Design review: an antibody Fv against ribosome-binding factor A

The binder covers a largely charged surface of Sorangium cellulosum ribosome-binding factor A, made up of an arginine- and proline-bearing loop and the helices beside it. All structures and binding outcomes described here come from computation, not measurement.

Target: MSGVVKRATRVAERLREDLSNLLRDLRDPRIAGVLVSRVEITDDLQSAKVHVRHEFGAEDAAARRALLKGLEAASGRLRRDVARTMGLRVVPTLRFFYDEGPDAERRIEELLREIKDGSSGERS

Starting design: VH: QVQLVQSGAEVKKPGASVKVSCKGSGYTFKYNYMHWVRQAPGQRLEWIGEINTFKGVTKYNQKFKGRVTLTVDISASTAYMELSSLRSEDTAVYYCARSDYDYGGSVFDIWGQGTLVTVSS VL: DVVMTQSPLSLPVTPGEPASISCRSSQSVVSYSGRNRLNWYLQKPGQSPQLLIYGVSNRASGVPDRFSGSGSGTDFTLKISRVEAEDVGVYYCMQPLQSPFTFGQGTKVEIK

In silico complex, binder last:
């Protein structure tokens, strides 16, 4: 049990790194500017949830849908490339989800900065 | 037929700006890239930059940093390159070229006819 | 920047004879996915460049089979098995892997 969980975590991190690099090789305009936020993989290593976002801030719903469509269209190619780069005989099925968490986190950071600036504050 | 048609030749003085247009026809303009490449007399081809025709995201050759702006008008199927602070060294033929994103690389499969920009005092 | 170096820079040929053009890159042009990113373009006199070969060895639509490309990593070759009069012009190799995308100096092929 413990060894299986540790292995799945290691495979998930390697998969995140490989997908990040492989996605930069793809030229589909729908997936331009994608970041892989995290990868969650099942203990049997057969399925992976790949959480993605746009590198430079929030995008509208149409851009998010286009990103996911582009990633699904590329999923077979991505699995083959992952098999090559990671040396895996069996590559997890990839499912893509938009990660909305960073937008909420950035807003919190902006609010905290405003509080610090207002409370510490010399102004020019 | 797939083609790219560029605006006509321009003569400019040093310090001026130029804006070259490139109209695509015969294909779906959206979901592609437009590249700009120049060729000074007797010189090799030189890549200026690219623009994503879906979202307008750009990537530039750092040699032109701060002087080049690429834009698109998707509804008019037209890409634009604006080069500012012109110098005599910018005298060249400027090409637009479409890239096919299939199979992972910038493959410039269709080129415009070229636009001569001459910069002289 | 990745420097692309072509040899020879001038190639006078007799029609019907083979021709060979070398292209060397200063760094590997192999992508993370293992694909060689190397294209060849031909610029005929007075014309815009046109795509000849992409991905090292794939002929563009309408390109005759007398044109072939080979190589990997940093060393690439374009061959014309039997040069014809319409093959005159300047041939460029180009790497579209790393920004800025870069071209070779060109090889001018002309009839003796």
């Amino acid at each position: 049990m413990s060894g299986v969980v540790k292995r799945a975590t290691r495979v998930a991190e390697r998969l995140r790194e490989d997908l990040s690099n492989l996605l930069r090789d793809l030229r589909d305009p729908r997936i331009a500017g994608v970041l892989v936020s995290r990868v969650e993989i099942t203990d049997d290593l057969q399925s992976a949830k790949v959480h993605v976002r746009h590198e430079f801030g929030a995008e509208d719903a149409a851009a998010r849908r286009a990103l996911l469509k582009g990633l699904e269209a590329a999923s077979g190619r991505l699995r083959r490339d992952v098999a090559r780069t990671m040396g895996l005989r069996v590559v997890p099925t990839l499912r893509f989800f938009y990660d909305e968490g960073p937008d909420a986190e950035r807003r919190i950071e902006e609010l905290l900065r405003e509080i610090k600036d207002g409370s510490s504050g010399e102004r020019s | 037929q797939v083609q790219l048609v560029q605006s006509g030749a321009e003569v400019k003085k040093p310090g001026a700006s130029v804006k070259v247009s490139c109209k695509g026809s015969g294909y779906t303009f959206k979901y592609n890239y437009m590249h700009w490449v120049r060729q000074a007399p007797g010189q090799r081809l030189e890549w200026i930059g690219e623009i994503n025709t879906f979202k307008g995201v750009t990537k530039y050759n750092q040699k032109f940093k701060g002087r080049v702006t690429l834009t698109v008008d998707i509804s008019a199927s037209t890409a634009y390159m604006e080069l500012s602070s012109l110098r005599s060294e910018d005298t060249a033929v400027y090409y637009c070229a479409r890239s096919d994103y299939d199979y992972g690389g910038s493959v410039f499969d269709i080129w415009g006819q070229g636009t001569l920009v001459t910069v002289s005092s | 920047d990745v420097v692309m170096t072509q040899s020879p820079l001038s190639l006078p040929v007799t029609p019907g004879e083979p021709a060979s053009i070398s292209c060397r890159s200063s760094q590997s042009v192999v992508s993370y996915s293992g694909r060689n990113r190397l294209n060849w373009y031909l610029q005929k006199p007075g014309q815009s460049p046109q795509l000849l070969i992409y991905g090292v060895s794939n002929r563009a639509s309408g390109v005759p089979d007398r044109f072939s490309g080979s190589g990997s990593g940093t060393d690439f070759t374009l061959k014309i098995s039997r040069v014809e009069a319409e093959d005159v012009g300047v041939y460029y190799c180009m790497q579209p892997l790393q920004s800025p995308f870069t071209f070779g100096q060109g090889t001018k092929v002309e009839i003796k």

H: and L: mark the binder's heavy and light chains, each numbered sequentially; residues without a prefix belong to the target. Each step modifies the running best, initially the starting design.

1. The replacements H:N32F and H:S106A alter an asparagine that grazes P29 and a serine that hydrogen-bonds to R27. The result is a large predicted loss of affinity. No reliable binding pose emerges, so contacts cannot show which replacement is responsible.

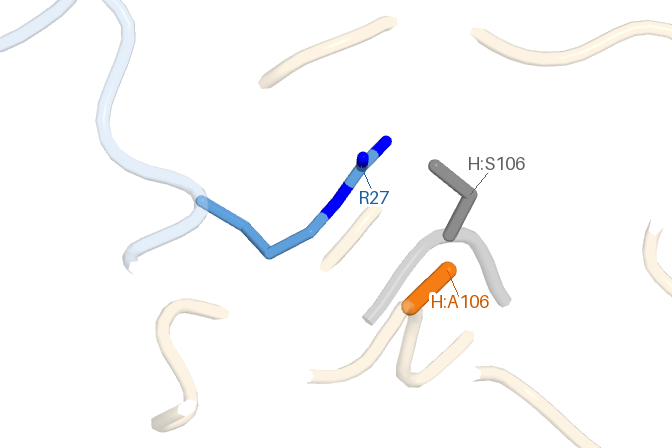
H:S106A beside R27, with the old side chain in gray, the new one in orange and the target in blue. Only one of the repeated predictions is pictured each time, with dashes for its possible hydrogen bonds; the text counts only contacts that most of the models share.

2. H:E50Q neutralizes the glutamate that forms a salt bridge with R27, while L:R37N replaces an arginine lightly touching D25. Together they are expected to reduce affinity sharply. The variant cannot be placed on the target with confidence. Losing the charge opposite R27 is a plausible cause, though L:R37N may contribute.

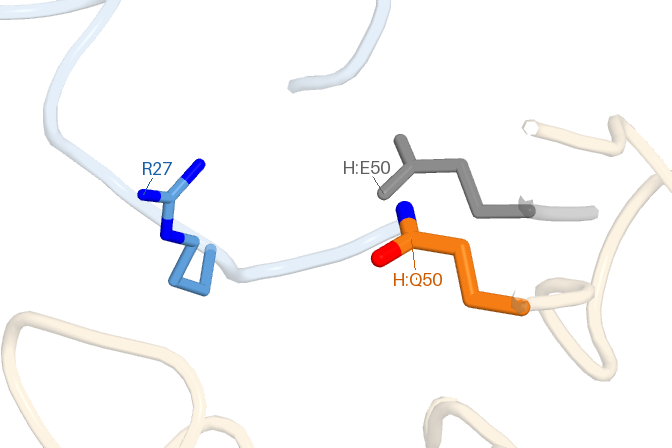
H:E50Q shown with R27.

3. H:Y31Q replaces a ring resting on R30, and H:N52Y replaces an asparagine that lies against P29 and hydrogen-bonds to its backbone. A large loss is predicted, with no dependable pose. Tyrosine may be too bulky to reproduce the asparagine's close polar contact, but its effect is not separable from that of H:Y31Q.

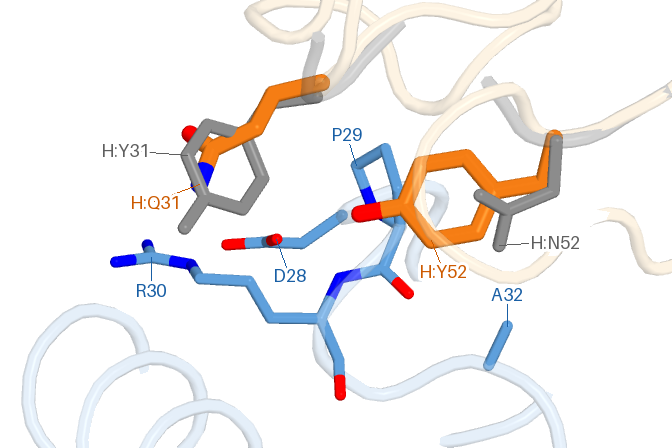
H:N52Y and H:Y31Q laid onto the earlier pose, with D28, P29, R30 and A32.

4. In the third heavy-chain loop, H:S99N changes a serine with no stable target contact, and H:Y101S removes a ring lying across R27, D28 and P29. The pair is expected to enhance affinity and joins the running best. H:N99 now packs against R27, H:S101 only brushes it, and H:G105 gains a backbone-to-backbone hydrogen bond with D25. Removing the ring may let the loop settle closer while asparagine takes over at R27, although neither replacement is tested alone.

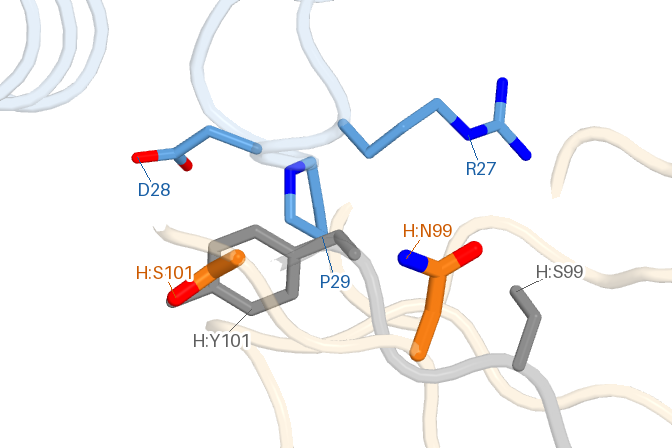
H:Y101S and H:S99N with R27, D28 and P29.

5. H:Y33N and H:Y103H replace two tyrosines, the first packed against R27 and P29, the second hydrogen-bonded through its backbone to R77. Predicted affinity falls steeply. Without a trustworthy pose the cause is uncertain, but one or both sites may need a large aromatic surface.

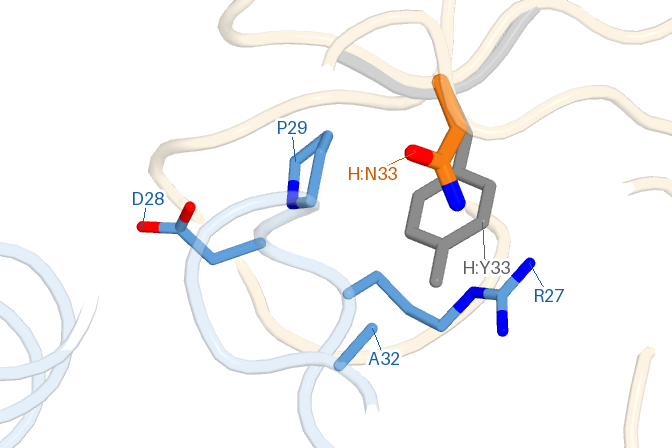
H:Y33N laid onto the earlier pose, with R27, D28, P29 and A32.

6. H:S106L and L:G34L put leucines in place of the serine bonded to R27 and a glycine just reaching R84. This step gives a predicted loss. The leucines pack against those same arginines and H:H35 gains a hydrogen bond to R27, but the backbone bonds from H:Y103 to R77 and H:G105 to D25 disappear, as does a salt bridge from L:R37 to D25. The added bulk probably displaces neighboring polar contacts.

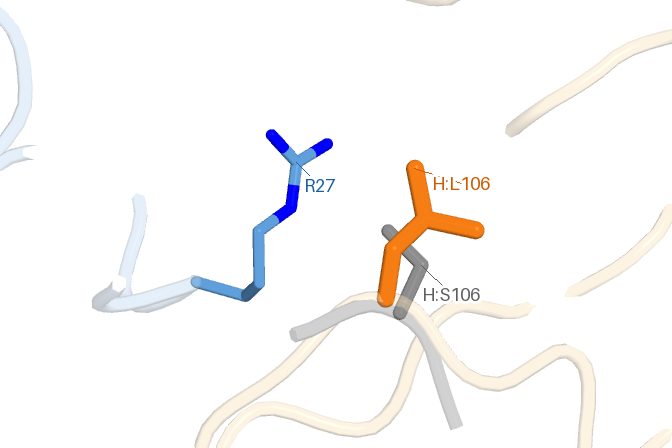
H:S106L beside R27.

7. H:H35Y enlarges a histidine at the edge of R27, and L:Y32R replaces a tyrosine that hydrogen-bonds to D18 and lies against D18, N21, L22 and T85. The combination is expected to reduce affinity. H:Y35 gains a hydrogen bond to R27, while L:R32 contacts N21 and R24, bringing its positive charge close to that of R24. Repulsion and lost packing may outweigh the new bonding.

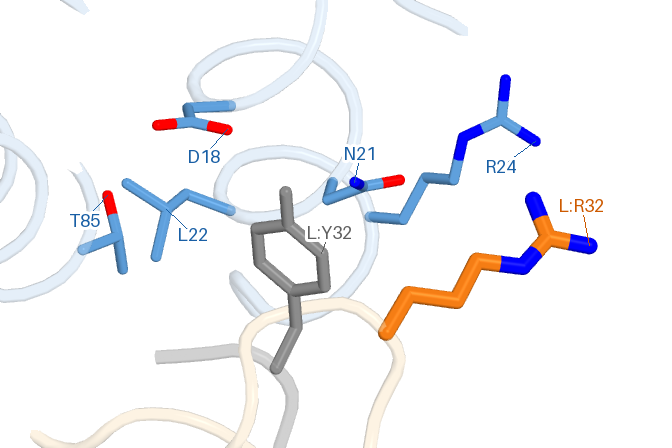
L:Y32R among D18, N21, L22, R24 and T85.

8. H:T53P changes a threonine that skims P29, and H:S106A removes the hydroxyl bonded to R27. The outcome is a predicted gain, and both replacements are carried forward. H:P53 packs against P29, while H:A106 has no lasting contact. Elsewhere, H:D102 forms a salt bridge with R77, L:S31 bonds to D25, and L:Y32 shifts from D18 to R24. Proline may stiffen its loop in a useful shape, though the credit cannot be divided. Since alanine is tolerated here, H:N32F becomes the likelier cause of the loss in step 1.

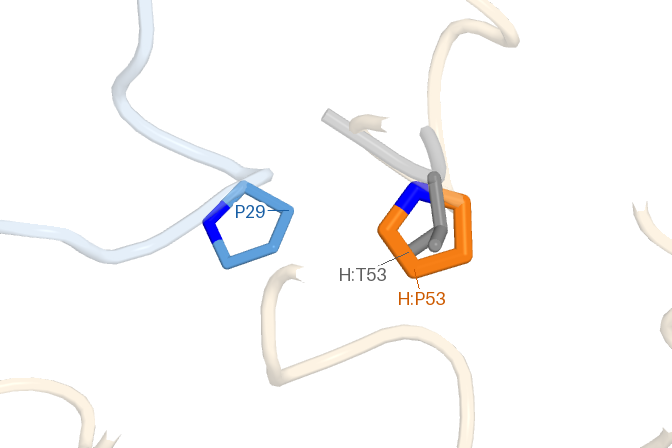
H:T53P beside P29.

9. H:K55F replaces a lysine hydrogen-bonded to the backbone of A32, and H:D100N neutralizes an aspartate in marginal contact with R27. Predicted affinity is essentially unchanged, so the running best stands. H:F55 lies against A32, F56 and A63, and H:N100 stays marginal. L:Y32 returns toward D18, while L:S31 and L:S33 lose bonds to D25. New hydrophobic packing may roughly offset the lost polar contacts.

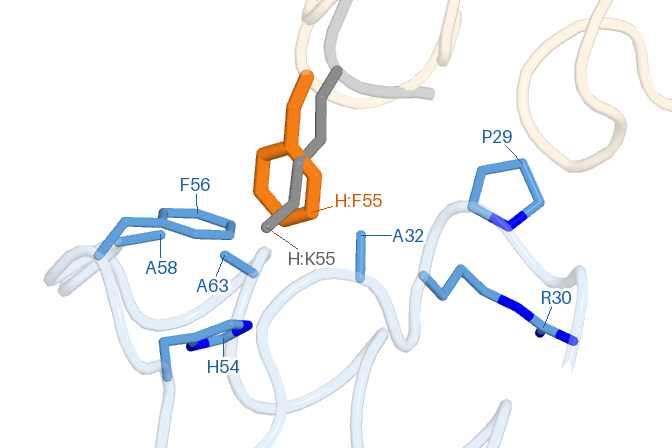
H:K55F with nearby target residues including A32, F56 and A63.

10. H:N52G removes the side chain that packs against P29 and bonds to its backbone, while L:Y32A trims a tyrosine that touches N21 and R24 and makes a backbone hydrogen bond to D25. The predicted loss is large. H:G52 has no steady hold on the target, whereas L:A32 keeps the same partners. This points toward the missing asparagine, although alanine also offers less packing surface than tyrosine.

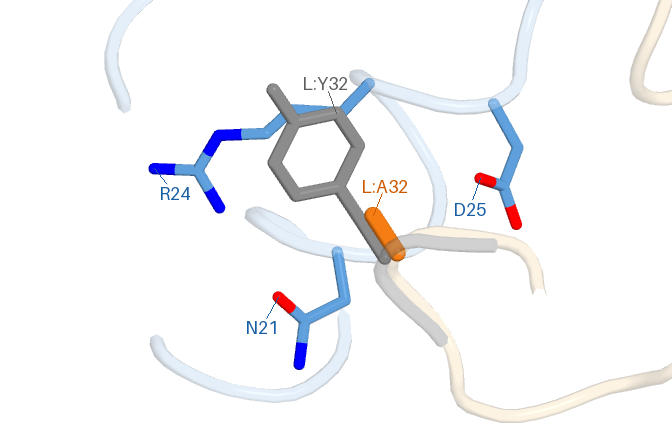
L:Y32A with N21, R24 and D25.

11. H:E50S and H:N52M replace the salt-bridge partner of R27 and the hydrogen-bond partner of the P29 backbone. They are expected to reduce affinity greatly, and no convincing pose is found. Serine lacks the glutamate's charge and reach, and methionine's side chain cannot donate the hydrogen bond, so either could explain the result.

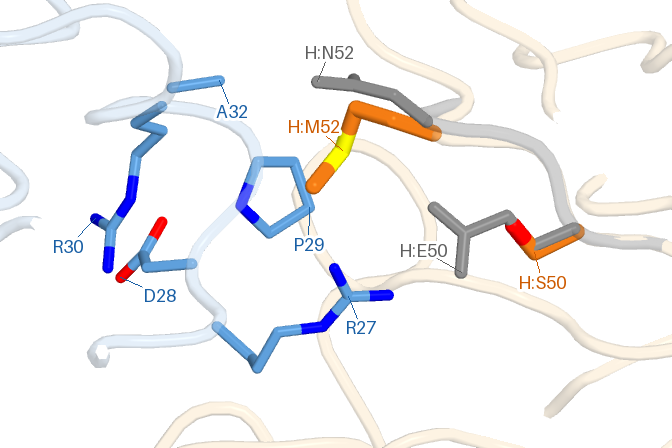
H:N52M and H:E50S laid onto the earlier pose, with R27, D28, P29, R30 and A32.

12. H:V57I and H:T58A alter two residues without persistent target contacts. The prediction is about level with the running best, and neither is kept. The new side chains also stay clear of the target, which probably explains the indifference, although H:F54 picks up a contact with A63.

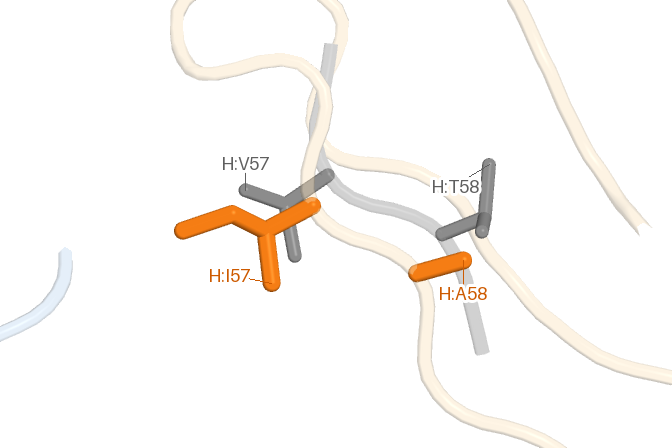
H:V57I and H:T58A, with no target residue near enough to draw.

13. H:P53T restores threonine where proline meets P29, and H:D102K reverses the charge of an aspartate that pairs with R77 and bonds backbone to backbone with R27. A large predicted loss follows. Neither new residue holds a stable contact, and the bonds from H:K55 to A32 and L:S31 to D25 vanish. Lysine is plausibly repelled by R77, but removing the proline may matter too.

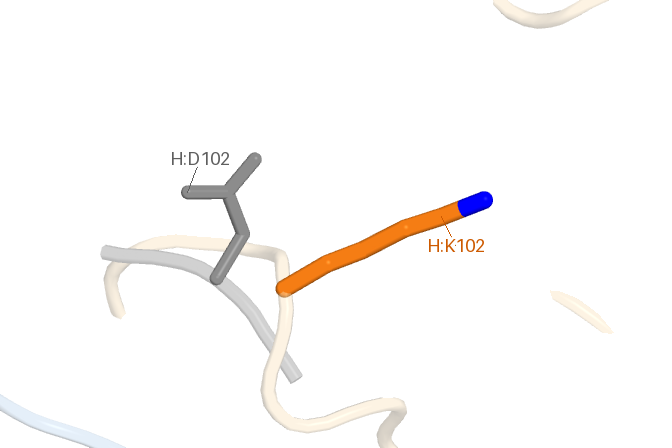
H:D102K with the old binder laid onto the new pose and no target residue near enough to draw.

14. H:Y103F takes the hydroxyl from a tyrosine that hydrogen-bonds to D81 and nestles among L22, D25, L26, L78 and D81, while H:G105N adds a side chain to a glycine grazing D25 and R27. The pair is expected to reduce affinity. H:F103 makes only a backbone bond to R77, H:N105 remains peripheral, and H:D102 loses its salt bridge, though L:R35 gains one with D81. The hydroxyl may anchor the ring, or the loop may need glycine's flexibility.

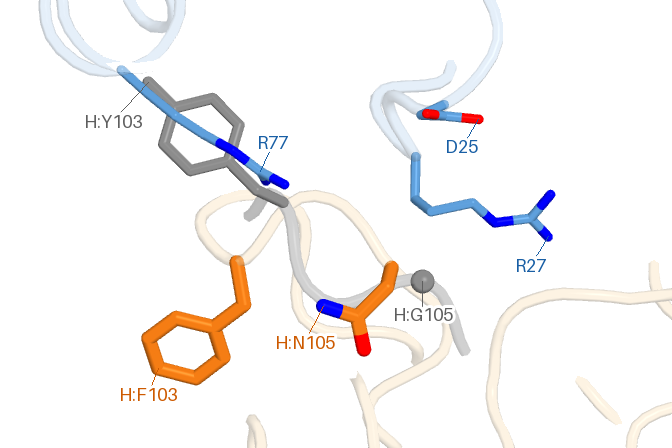
H:Y103F and H:G105N with D25, R27 and R77, the old binder laid onto the new pose.

The best design overall comes from step 8 and carries H:T53P, H:S99N, H:Y101S and H:S106A. It shows a large predicted gain over the start, with a confidently modelled interface.

Final design: VH: QVQLVQSGAEVKKPGASVKVSCKGSGYTFKYNYMHWVRQAPGQRLEWIGEINPFKGVTKYNQKFKGRVTLTVDISASTAYMELSSLRSEDTAVYYCARNDSDYGGAVFDIWGQGTLVTVSS VL: DVVMTQSPLSLPVTPGEPASISCRSSQSVVSYSGRNRLNWYLQKPGQSPQLLIYGVSNRASGVPDRFSGSGSGTDFTLKISRVEAEDVGVYYCMQPLQSPFTFGQGTKVEIK

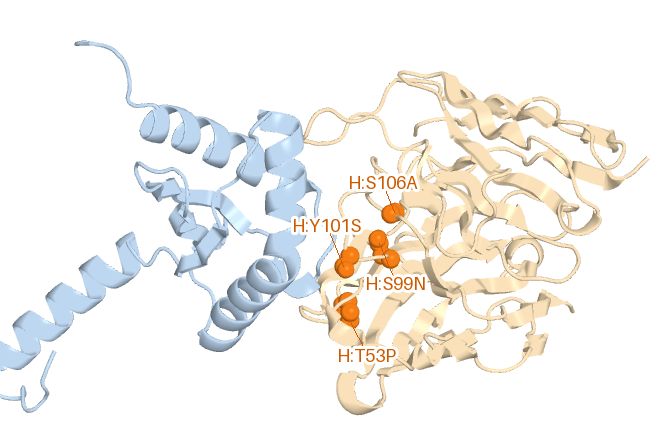
The final complex, with the target in pale blue, the binder in pale orange and side chains that differ from the start as orange spheres.

The predictions favor a binder built around R27 and P29, although paired replacements make each residue's role an inference. R27 suits an acid at H:50, an aromatic ring at H:33 and a hydrogen-bonding asparagine at H:99. P29 suits asparagine at H:52 for its backbone, with H:P53 and H:F54 packed alongside. On the helices, the favored arrangement has an acid at H:102 facing R77 and tyrosine at H:103 reaching the leucines and D81. L:Y32 covers N21 and R24, and its flanking serines bond to D25.

Small residues are favored at H:101 and H:106, while H:55, H:57, H:58 and H:100 appear tolerant of the replacements tried. The predictions argue against giving up H:E50 or H:N52, placing positive charge near R24 or R77, and adding bulk at H:32 or at H:106 together with L:34.